User: What are the two sequences, and where do they meet?

Reply: The target is the protein component of ribonuclease P from Candidatus Levybacteria, possibly one domain of it. This protein partners the RNA that trims the 5′ ends of transfer RNA precursors.
Target sequence: MLKKKYRLVGHSLGAKRKVEDALFILRISNNKQKDSRFGFIVSKSIDKRAVVRNRVKRVFRSLIEERIAGIKPGKDFSFIIKRKAIEADRNELSRSLISVLRKEEVLNEKTNS
Starting binder, a nanobody: QVQLQESGGGTVQPGGSLKLSCSAAPENPISRYVMGWFRQAPGQEREFVAGISRSGSSAYYADSVKGRFTISRDNAMNAVYLQMNSVKAEDTAVYYCAAVEIRRGSDTLTMRRYWGQGTQVTVSS

The predicted pose of the binder on its target:
């Protein structure tokens, strides 16, 4: 049950990266599809209350939706949400998320040199 | 399947202003989509310029245009706009409107992107 709940739709065939942040772990891989896909995972070990886990997943999903036009296509993103993210406010989550996405060069923008 | 049409492109002098529009037929409400503008100069990859949430309540920009360009939307008019101010030579490109359809699962999000045909902006003196 939990494994199916955490799987992305479709098949990921590219090289995988793992990025550790204070609020989440991000796994990024390339896929062979045109569009990017996103998965959001909160373990019961982080919080046993489903309403709390679902609330933080909704916040992460909302932050991605807000920025989705600028995210590079053809990527699979898996967010493994940490306990600290439950306690963080939306602005803190947004700053961490954008910082990680920019650092991993998955935003459609020119690189400064 | 939304079909997007850009308009408002043309030639503008450096430091000038230009407003781009992007619309869809009324039977395809753009209120369903996160909207964005991209641009592509000759020999370059298509790059993100600006994006705006479905409601229009938040907008975000590439660093290269921040403070000069403004994205907006009017869901009643079924349109999205890009106000380009203080334009520079490096803003010369074909500008594309994009609509992002978001599909949600309980723990997942996927997207489908639709593109317009593009409108040329040329910054020259």
């Amino acid at each position: 049950m939990l494994k199916k709940k955490y799987r992305l739709v479709g098949h990921s065939l590219g090289a995988k990266r793992k990025v550790e942040d204070a609020l989440f772990i991000l796994r990024i891989s390339n896929n062979k599809q045109k569009d990017s896909r996103f998965g959001f995972i909160v373990s019961k070990s982080i919080d046993k209350r489903a309403v709390v886990r679902n609330r933080v997943k909704r916040v992460f999903r909302s932050l991605i939706e807000e920025r989705i036009a600028g995210i590079k296509p053809g990527k699979d993103f898996s967010f493994i949400i940490k306990r600290k993210a439950i306690e963080a406010d939306r602005n803190e989550l947004s700053r961490s998320l954008i910082s990680v996405l920019r650092k991993e060069e998955v935003l459609n923008e020119k690189t400064n040199s | 399947q939304v079909q997007l049409q850009e308009s408002g492109g043309g030639t503008v002098q450096p430091g000038g202003s230009l407003k781009l529009s992007c619309s869809a037929a009324p039977e395809n409400p753009i209120s369903r989509y996160v909207m964005g503008w991209f641009r592509q100069a000759p020999g370059q990859e298509r790059e993100f310029v600006a994006g705006i949430s479905r409601s229009g309540s938040s907008a975000y920009y590439a660093d290269s245009v921040k403070g000069r360009f403004t994205i907006s939307r009017d869901n009643a008019m079924n349109a999205v706009y890009l106000q380009m101010n203080s334009v520079k030579a490096e803003d010369t490109a074909v500008y594309y409107c994009a609509a992002v359809e978001i599909r949600r699962g309980s723990d997942t999000l996927t997207m489908r992107r639709y593109w317009g045909q593009g409108t040329q902006v040329t910054v020259s003196s």
Residues are numbered sequentially along each chain, not by an antibody scheme. The target's site combines a helix (Lys57 to Gly70), a strand (Arg37 to Phe40) and nearby loops, including Lys34 to Ser36 and Asn108 to Thr111. It mixes charged residues with greasy patches at Phe38, Ile68 and Ala69. The binder's long CDR3 covers most of it, while CDR2 reaches Glu65 to Ala69. Everything here, shapes and outcomes alike, is computed by a structure prediction model and untested in the laboratory.

User: Take S58V in CDR2 together with L109M in CDR3. What do they do?

Reply: Predicted affinity stays about level, so the starting design remains the running best. Ser58 only grazes the target's Glu66, and Val58 holds no steady contact. At 109, the backbone hydrogen bond to Phe38 survives, and Met109 adds Phe40 and Ile64 to the neighbours Leu109 already had. Both side chains are nonpolar, which may be why the exchange matters so little.

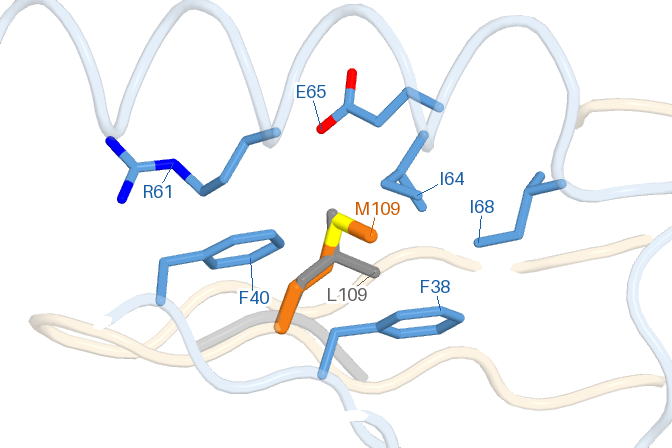
L109M, with the old side chain in gray, the new one in orange and target residues in blue, including Phe38, Phe40, Ile64 and Glu65. The close-ups each come from a single predicted structure, whose polar contacts are dashed; the text follows the consensus of the predictions, so the two can differ.

User: Met111, also in CDR3, lies against the target's Ser36 and Ile68. What about M111K?

Reply: Predicted affinity decreases sharply, and the variant is dropped. The model no longer settles on a reliable placement for residue 111, so there are no new contacts to read. A likely reason is that a charged lysine is a poor replacement for a nonpolar side chain beside Ile68.

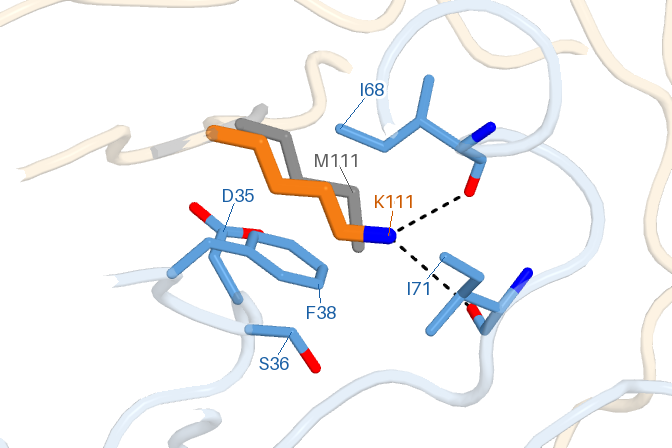
M111K near the target's Asp35, Ser36, Phe38 and Ile68.

User: Now Y60R in CDR2 with D107E in CDR3?

Reply: Predicted affinity is essentially unchanged, and the starting design is kept. Tyr60 packs against Glu66 and Arg67 and hydrogen-bonds to the target's backbone there; Arg60 keeps only Arg67, a residue of like charge. Glu107 retains both the salt bridge to Lys57 and the backbone hydrogen bond to Phe40. Keeping the negative charge at 107 probably helps this variant hold level.

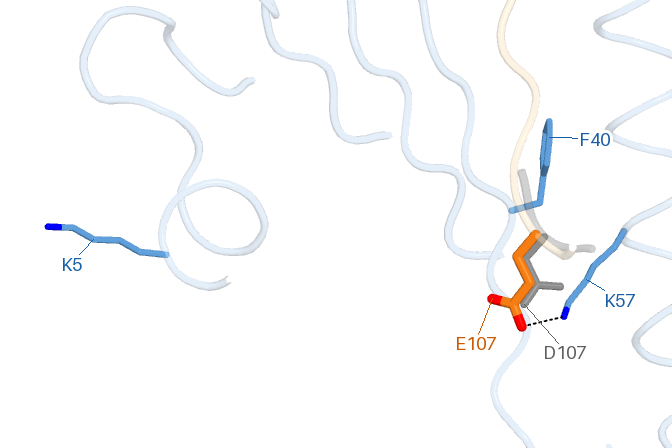
D107E beside the target's Phe40 and Lys57.

User: Back to position 111, this time with M111Y. How does an aromatic side chain fare?

Reply: Predicted affinity increases greatly, and this variant becomes the running best. Tyr111 still packs on Ser36 and Ile68, reaches Asp35 and Phe38 as well, and hydrogen-bonds to the backbone of Ser36. Arg113 loses its hydrogen bond to the backbone of Ile71. The gain plausibly comes from a side chain that offers both a broad aromatic face and a polar hydroxyl.

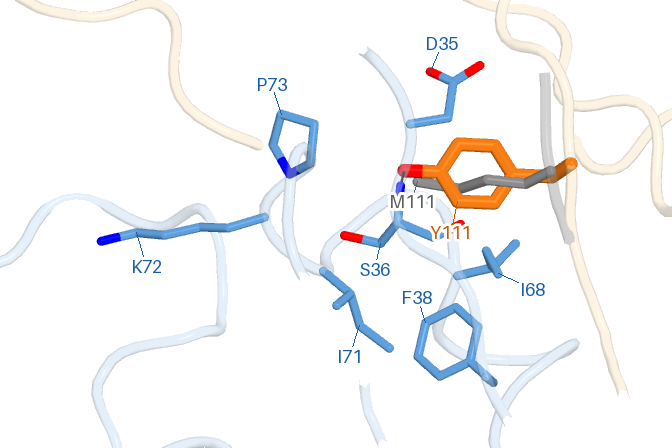
M111Y among the target's Asp35, Ser36, Phe38 and Ile68.

User: With Tyr111 in place, consider T108S and L109M, neighbours in CDR3.

Reply: Predicted affinity decreases, so the Tyr111 design stays. Ser108 grazes the same strand residues as Thr108, and Met109 even gains packing on Phe40 and Ile68. Elsewhere, Tyr111 loses its hydrogen bond to Ser36, while Gln44 gains one to Lys110. The lost bond may contribute, but the pair cannot be separated here.

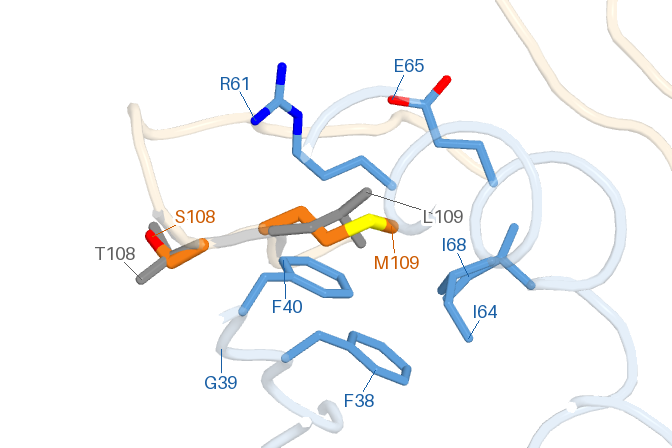
T108S and L109M beside the target's Phe38, Gly39, Phe40 and Glu65.

User: Suppose Tyr60 becomes a plain aliphatic residue while a CDR3 serine changes too: Y60I with S106V?

Reply: Predicted affinity barely moves, and the running best is unchanged. Ile60 keeps its packing on Arg67 but leaves Glu66. Residue 106 hydrogen-bonds to Arg61 through its own backbone, and that bond persists with valine. An interaction made by the backbone can outlast a change of side chain, which fits this result.

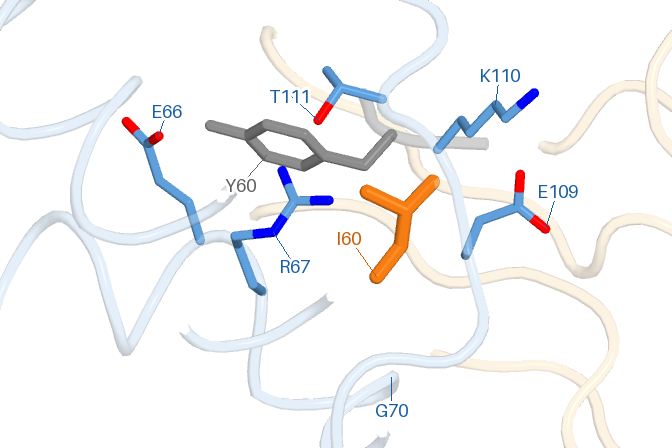
Y60I near the target's Glu66, Arg67 and Gly70.

User: And Y60K combined with I102Q, where Ile102 is the CDR3 residue against Glu65 and Ile68?

Reply: Predicted affinity decreases sharply, so neither substitution is carried forward. The model gives no dependable placement for either new side chain. Glutamine puts a polar group where a nonpolar one sat against Ile68, and lysine brings a positive charge close to Arg67. Either could do harm, and this variant does not say which does.

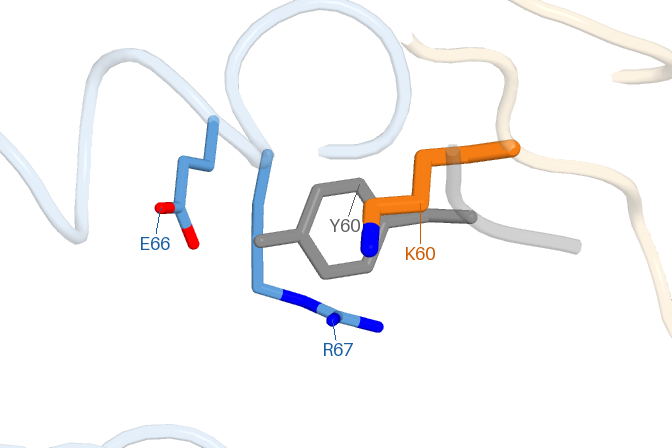
Y60K near the target's Glu66 and Arg67.

User: What of S58V paired with T108S?

Reply: Predicted affinity increases, and the pair joins Tyr111 in the running best. The direct contacts hardly explain it: Val58 brushes Glu66 and Arg67, and Ser108 lightly touches the same residues as threonine did. Arg104 also comes to pack on Glu65. The gain belongs to the pair, with no way to divide it.

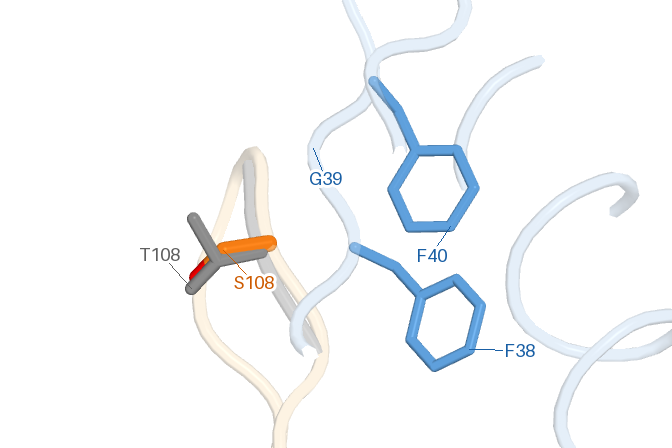
T108S beside the target's Phe38, Gly39 and Phe40.

User: Two nonpolar CDR3 residues next: V100F and I102V. Does redistributing the bulk matter?

Reply: Predicted affinity increases, and both substitutions are kept. Phe100 packs on Ile68 and Ala69, as Val100 did, while Val102 holds Glu65 but gives up Ile68. Val34 gains packing on Glu65, and Arg113 gains a salt bridge with Asp35. A larger aromatic surface at 100 may suit this greasy patch, though the two changes are not tested apart.

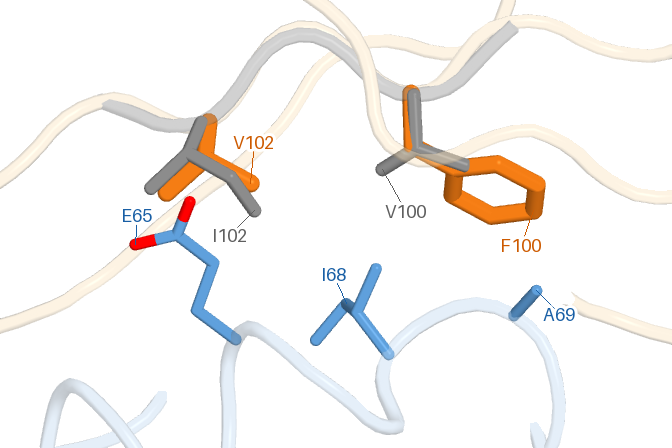
V100F and I102V near the target's Glu65, Ile68 and Ala69.

User: Ser57 sits in CDR2 with no steady contact to the target. What does S57G do?

Reply: Predicted affinity holds steady, and the running best keeps Ser57. Glycine makes no steady contact either. With nothing at the interface to lose or gain, a flat result is unsurprising.

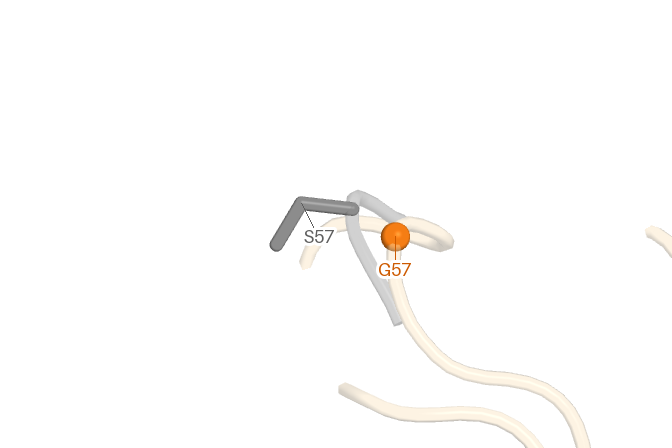
S57G in CDR2, with no target residue close enough to be drawn.

User: Does Tyr111 still matter in this improved background? Consider Y111M.

Reply: Predicted affinity decreases, so tyrosine stays. Met111 packs on Asp35 and Ile68 but gives up Ser36 and Phe38, along with the hydrogen bond to the Ser36 backbone. As a lone substitution, it supports the earlier result: methionine probably fills less of this surface and cannot replace the hydroxyl's hydrogen bond.

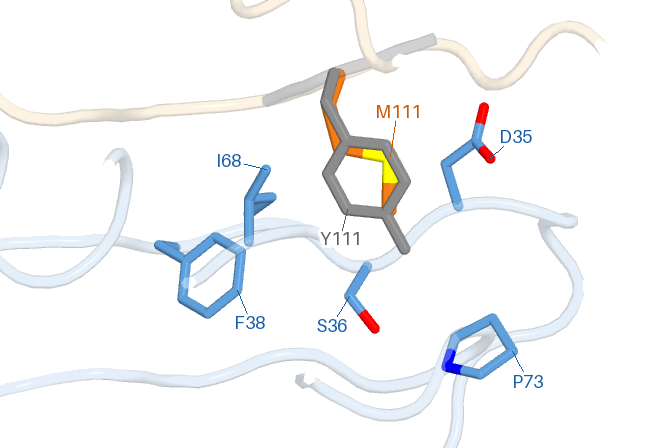
Y111M near the target's Asp35, Ser36, Phe38 and Ile68.

User: Arg113, near the end of CDR3, bridges to Asp35, hydrogen-bonds to the Lys34 backbone and packs on Pro73. What about R113L?

Reply: Predicted affinity is about the same, and Arg113 remains in the running best. Leu113 only skims Asp35, so all three interactions vanish without a visible penalty. They may therefore contribute little overall, perhaps because the arginine is easily satisfied by water instead.

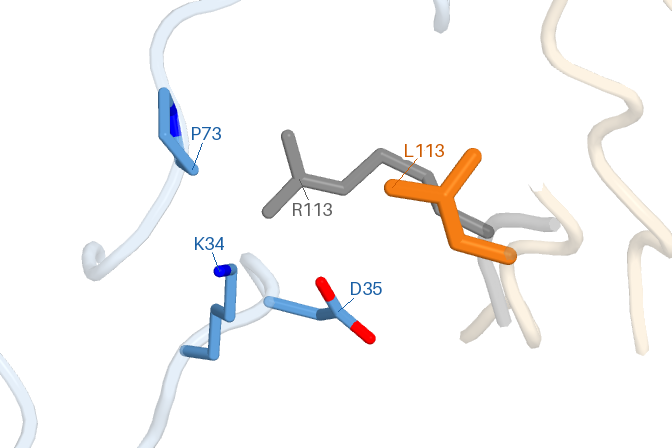
R113L near the target's Lys34, Asp35 and Pro73.

User: Its neighbour Arg112 merely grazes Asp35. Is R112V equally harmless?

Reply: No, predicted affinity decreases sharply, and the variant is rejected. The model cannot place Val112 with confidence. Losing a positive charge near Asp35 is unfavourable in principle, but so light a contact does not account for a drop this large.

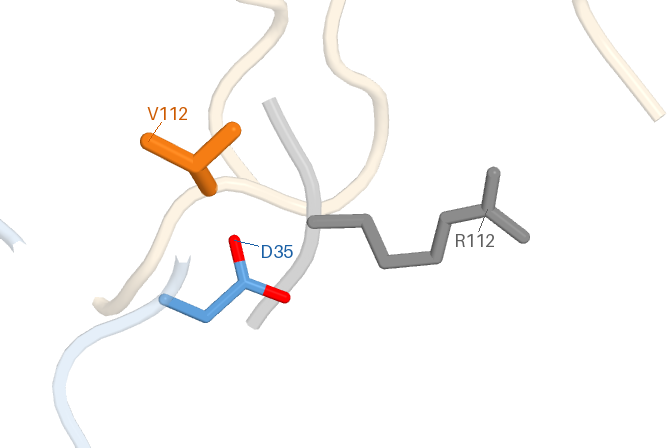
R112V near the target's Asp35.

User: Now Y60D with R104S, which removes the arginine that bridges to Glu65?

Reply: Predicted affinity stays roughly where it was, and neither substitution is adopted. Asp60 loses most of tyrosine's contacts but forms a salt bridge with Arg67. Ser104 loses the one to Glu65 and lies loosely by Arg61. Glu47 also gains a salt bridge with Lys110, so new charge pairings may offset the lost ones.

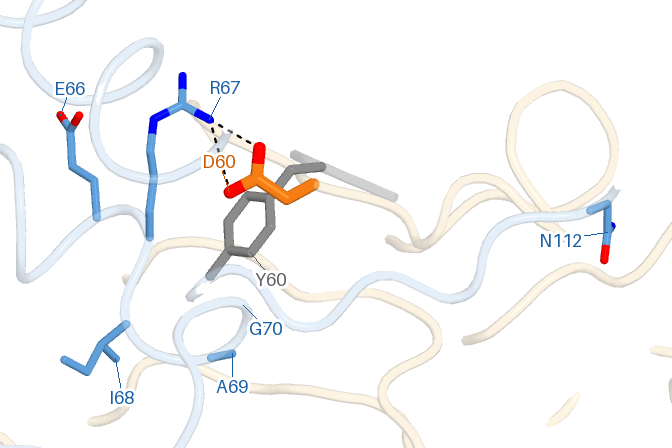
Y60D near the target's Glu66, Arg67 and Ala69.

User: Val102 now packs on Glu65. What follows from V102N?

Reply: Predicted affinity decreases sharply, and valine is retained. Asn102 keeps no steady contact. Around it, Arg104 loses its salt bridge to Glu65, and the backbone hydrogen bonds from Ser106 to Arg61 and from Asp107 to Phe40 disappear. New contacts from Tyr60 and Tyr111 do not compensate. A polar side chain seems poorly suited to this spot.

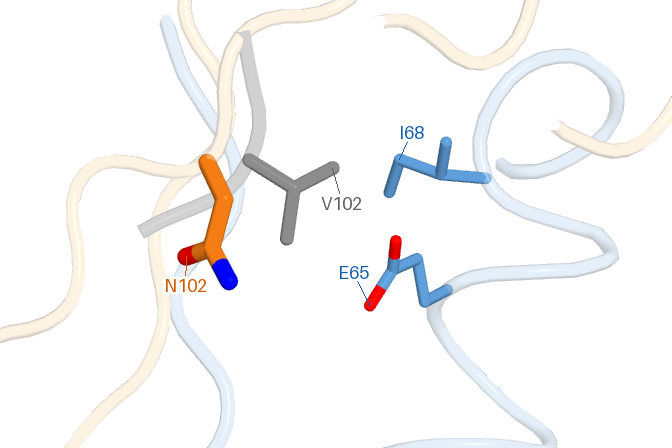
V102N near the target's Glu65 and Ile68.

User: Met35, in CDR1, only brushes Ala69. What about M35I?

Reply: Predicted affinity is virtually unchanged, and Met35 stays. Ile35 grazes Ala69 in the same way, while Val58 picks up packing on Glu66. One nonpolar side chain replaces another at the fringe, so little change is to be expected.

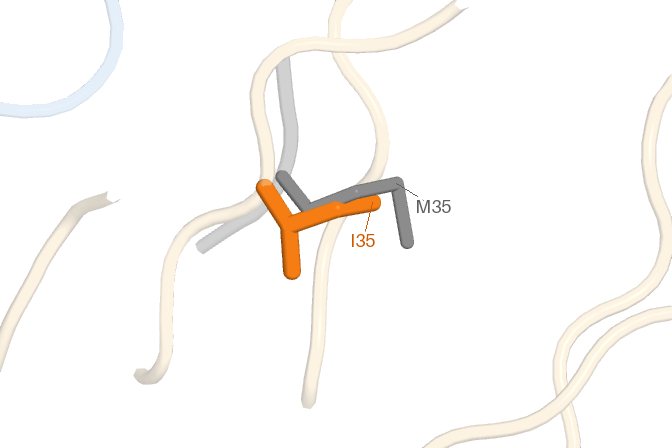
M35I in CDR1, with no target residue close enough to be drawn.

User: Asp107 could keep its charge as glutamate. What if the charge goes altogether, with D107L?

Reply: Predicted affinity decreases, and aspartate is kept. The backbone hydrogen bond to Phe40 survives, but the salt bridge to Lys57 gives way to simple packing. The loss is consistent with a negative charge being useful opposite that lysine.

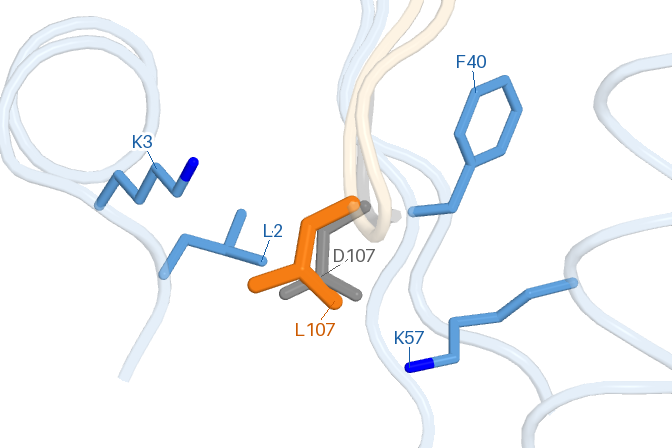
D107L near the target's Phe40 and Lys57.

User: Would a bigger aromatic do at 111? Take Y111W along with S53V in CDR2.

Reply: Predicted affinity decreases sharply, so both original residues stay. Val53 packs on Glu66 just as Ser53 did. Trp111 touches the same four residues as tyrosine but lacks the hydrogen bond to the Ser36 backbone. That loss may contribute, yet the contacts do not explain the size of the drop, and the two substitutions are not separated.

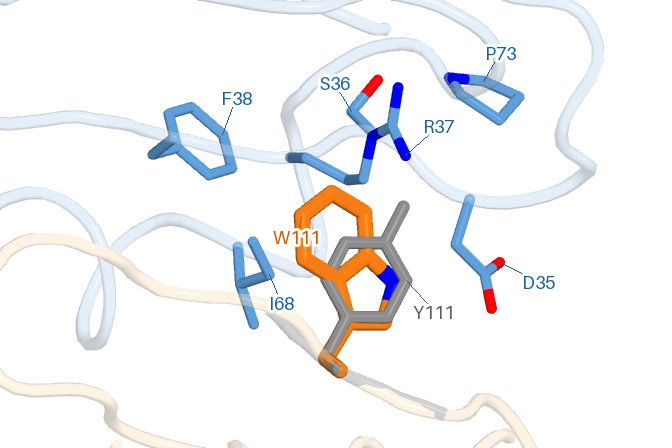
Y111W near the target's Asp35, Ser36, Phe38 and Ile68.

User: And Y111N with S106A?

Reply: Predicted affinity decreases, leaving the running best as it was. Ala106 keeps the backbone hydrogen bond to Arg61. Asn111 packs only on Ile68, losing Asp35, Phe38 and both interactions with Ser36. A small polar side chain probably cannot stand in for tyrosine's aromatic surface, although S106A is present too.

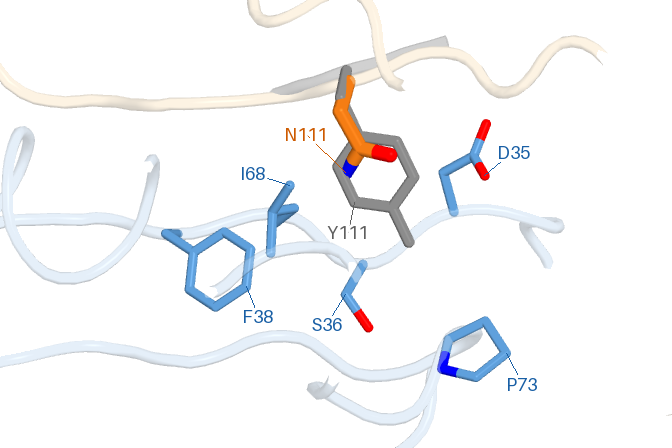
Y111N near the target's Asp35, Ser36, Phe38 and Ile68.

User: Which design comes out on top overall?

Reply: It is the one carrying M111Y, S58V, T108S, V100F and I102V, with a predicted affinity far above the starting design's.
Final binder sequence: QVQLQESGGGTVQPGGSLKLSCSAAPENPISRYVMGWFRQAPGQEREFVAGISRSGSVAYYADSVKGRFTISRDNAMNAVYLQMNSVKAEDTAVYYCAAFEVRRGSDSLTYRRYWGQGTQVTVSS

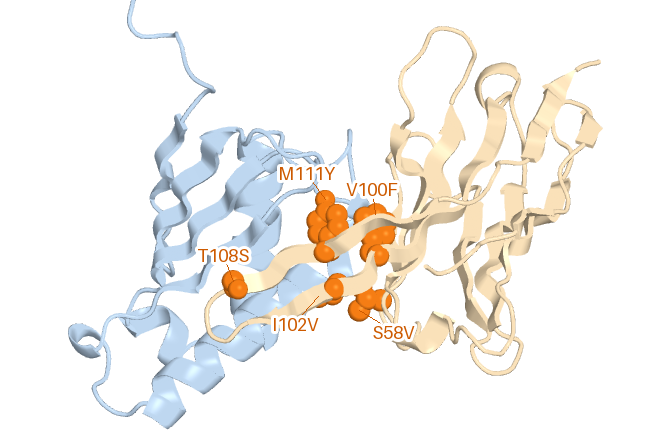
The whole final complex, with the target in pale blue, the binder in pale orange and the side chains that differ from the start as orange spheres.

User: So what does this target want from a binder?

Reply: The predictions favor a CDR3 that lies along the strand and helix, with tyrosine at 111 as its clearest asset. There, an aromatic ring covers Phe38 and Ile68 while the hydroxyl side bonds to the Ser36 backbone. Methionine is predicted to be weaker and lysine much weaker; asparagine and tryptophan also fare badly, though each was tried with a partner.

Position 102 calls for a modest nonpolar residue by Glu65: asparagine alone is predicted to be very costly, and glutamine appears in a failed pair. Phenylalanine at 100 looks promising against Ile68 and Ala69, but its gain is shared with I102V. At 109, leucine is the safer choice, since methionine never brings a gain, though it is never tested alone.

Charge matters at 107, where an acid can face Lys57; aspartate serves, glutamate appears tolerated, and leucine is predicted to be worse. Keep Arg112 too, even though its contacts do not explain why.

Other positions leave more freedom. Position 60 accepts arginine, isoleucine or aspartate in pairs that hold level, while lysine appears only in the pair that fails with I102Q. Positions 35, 57 and 113 tolerate the single changes tried, so a visible contact, such as Arg113's salt bridge, is no proof of importance. Avoid above all putting lysine at 111 or a polar residue at 102, and treat every paired result as a lead to be separated.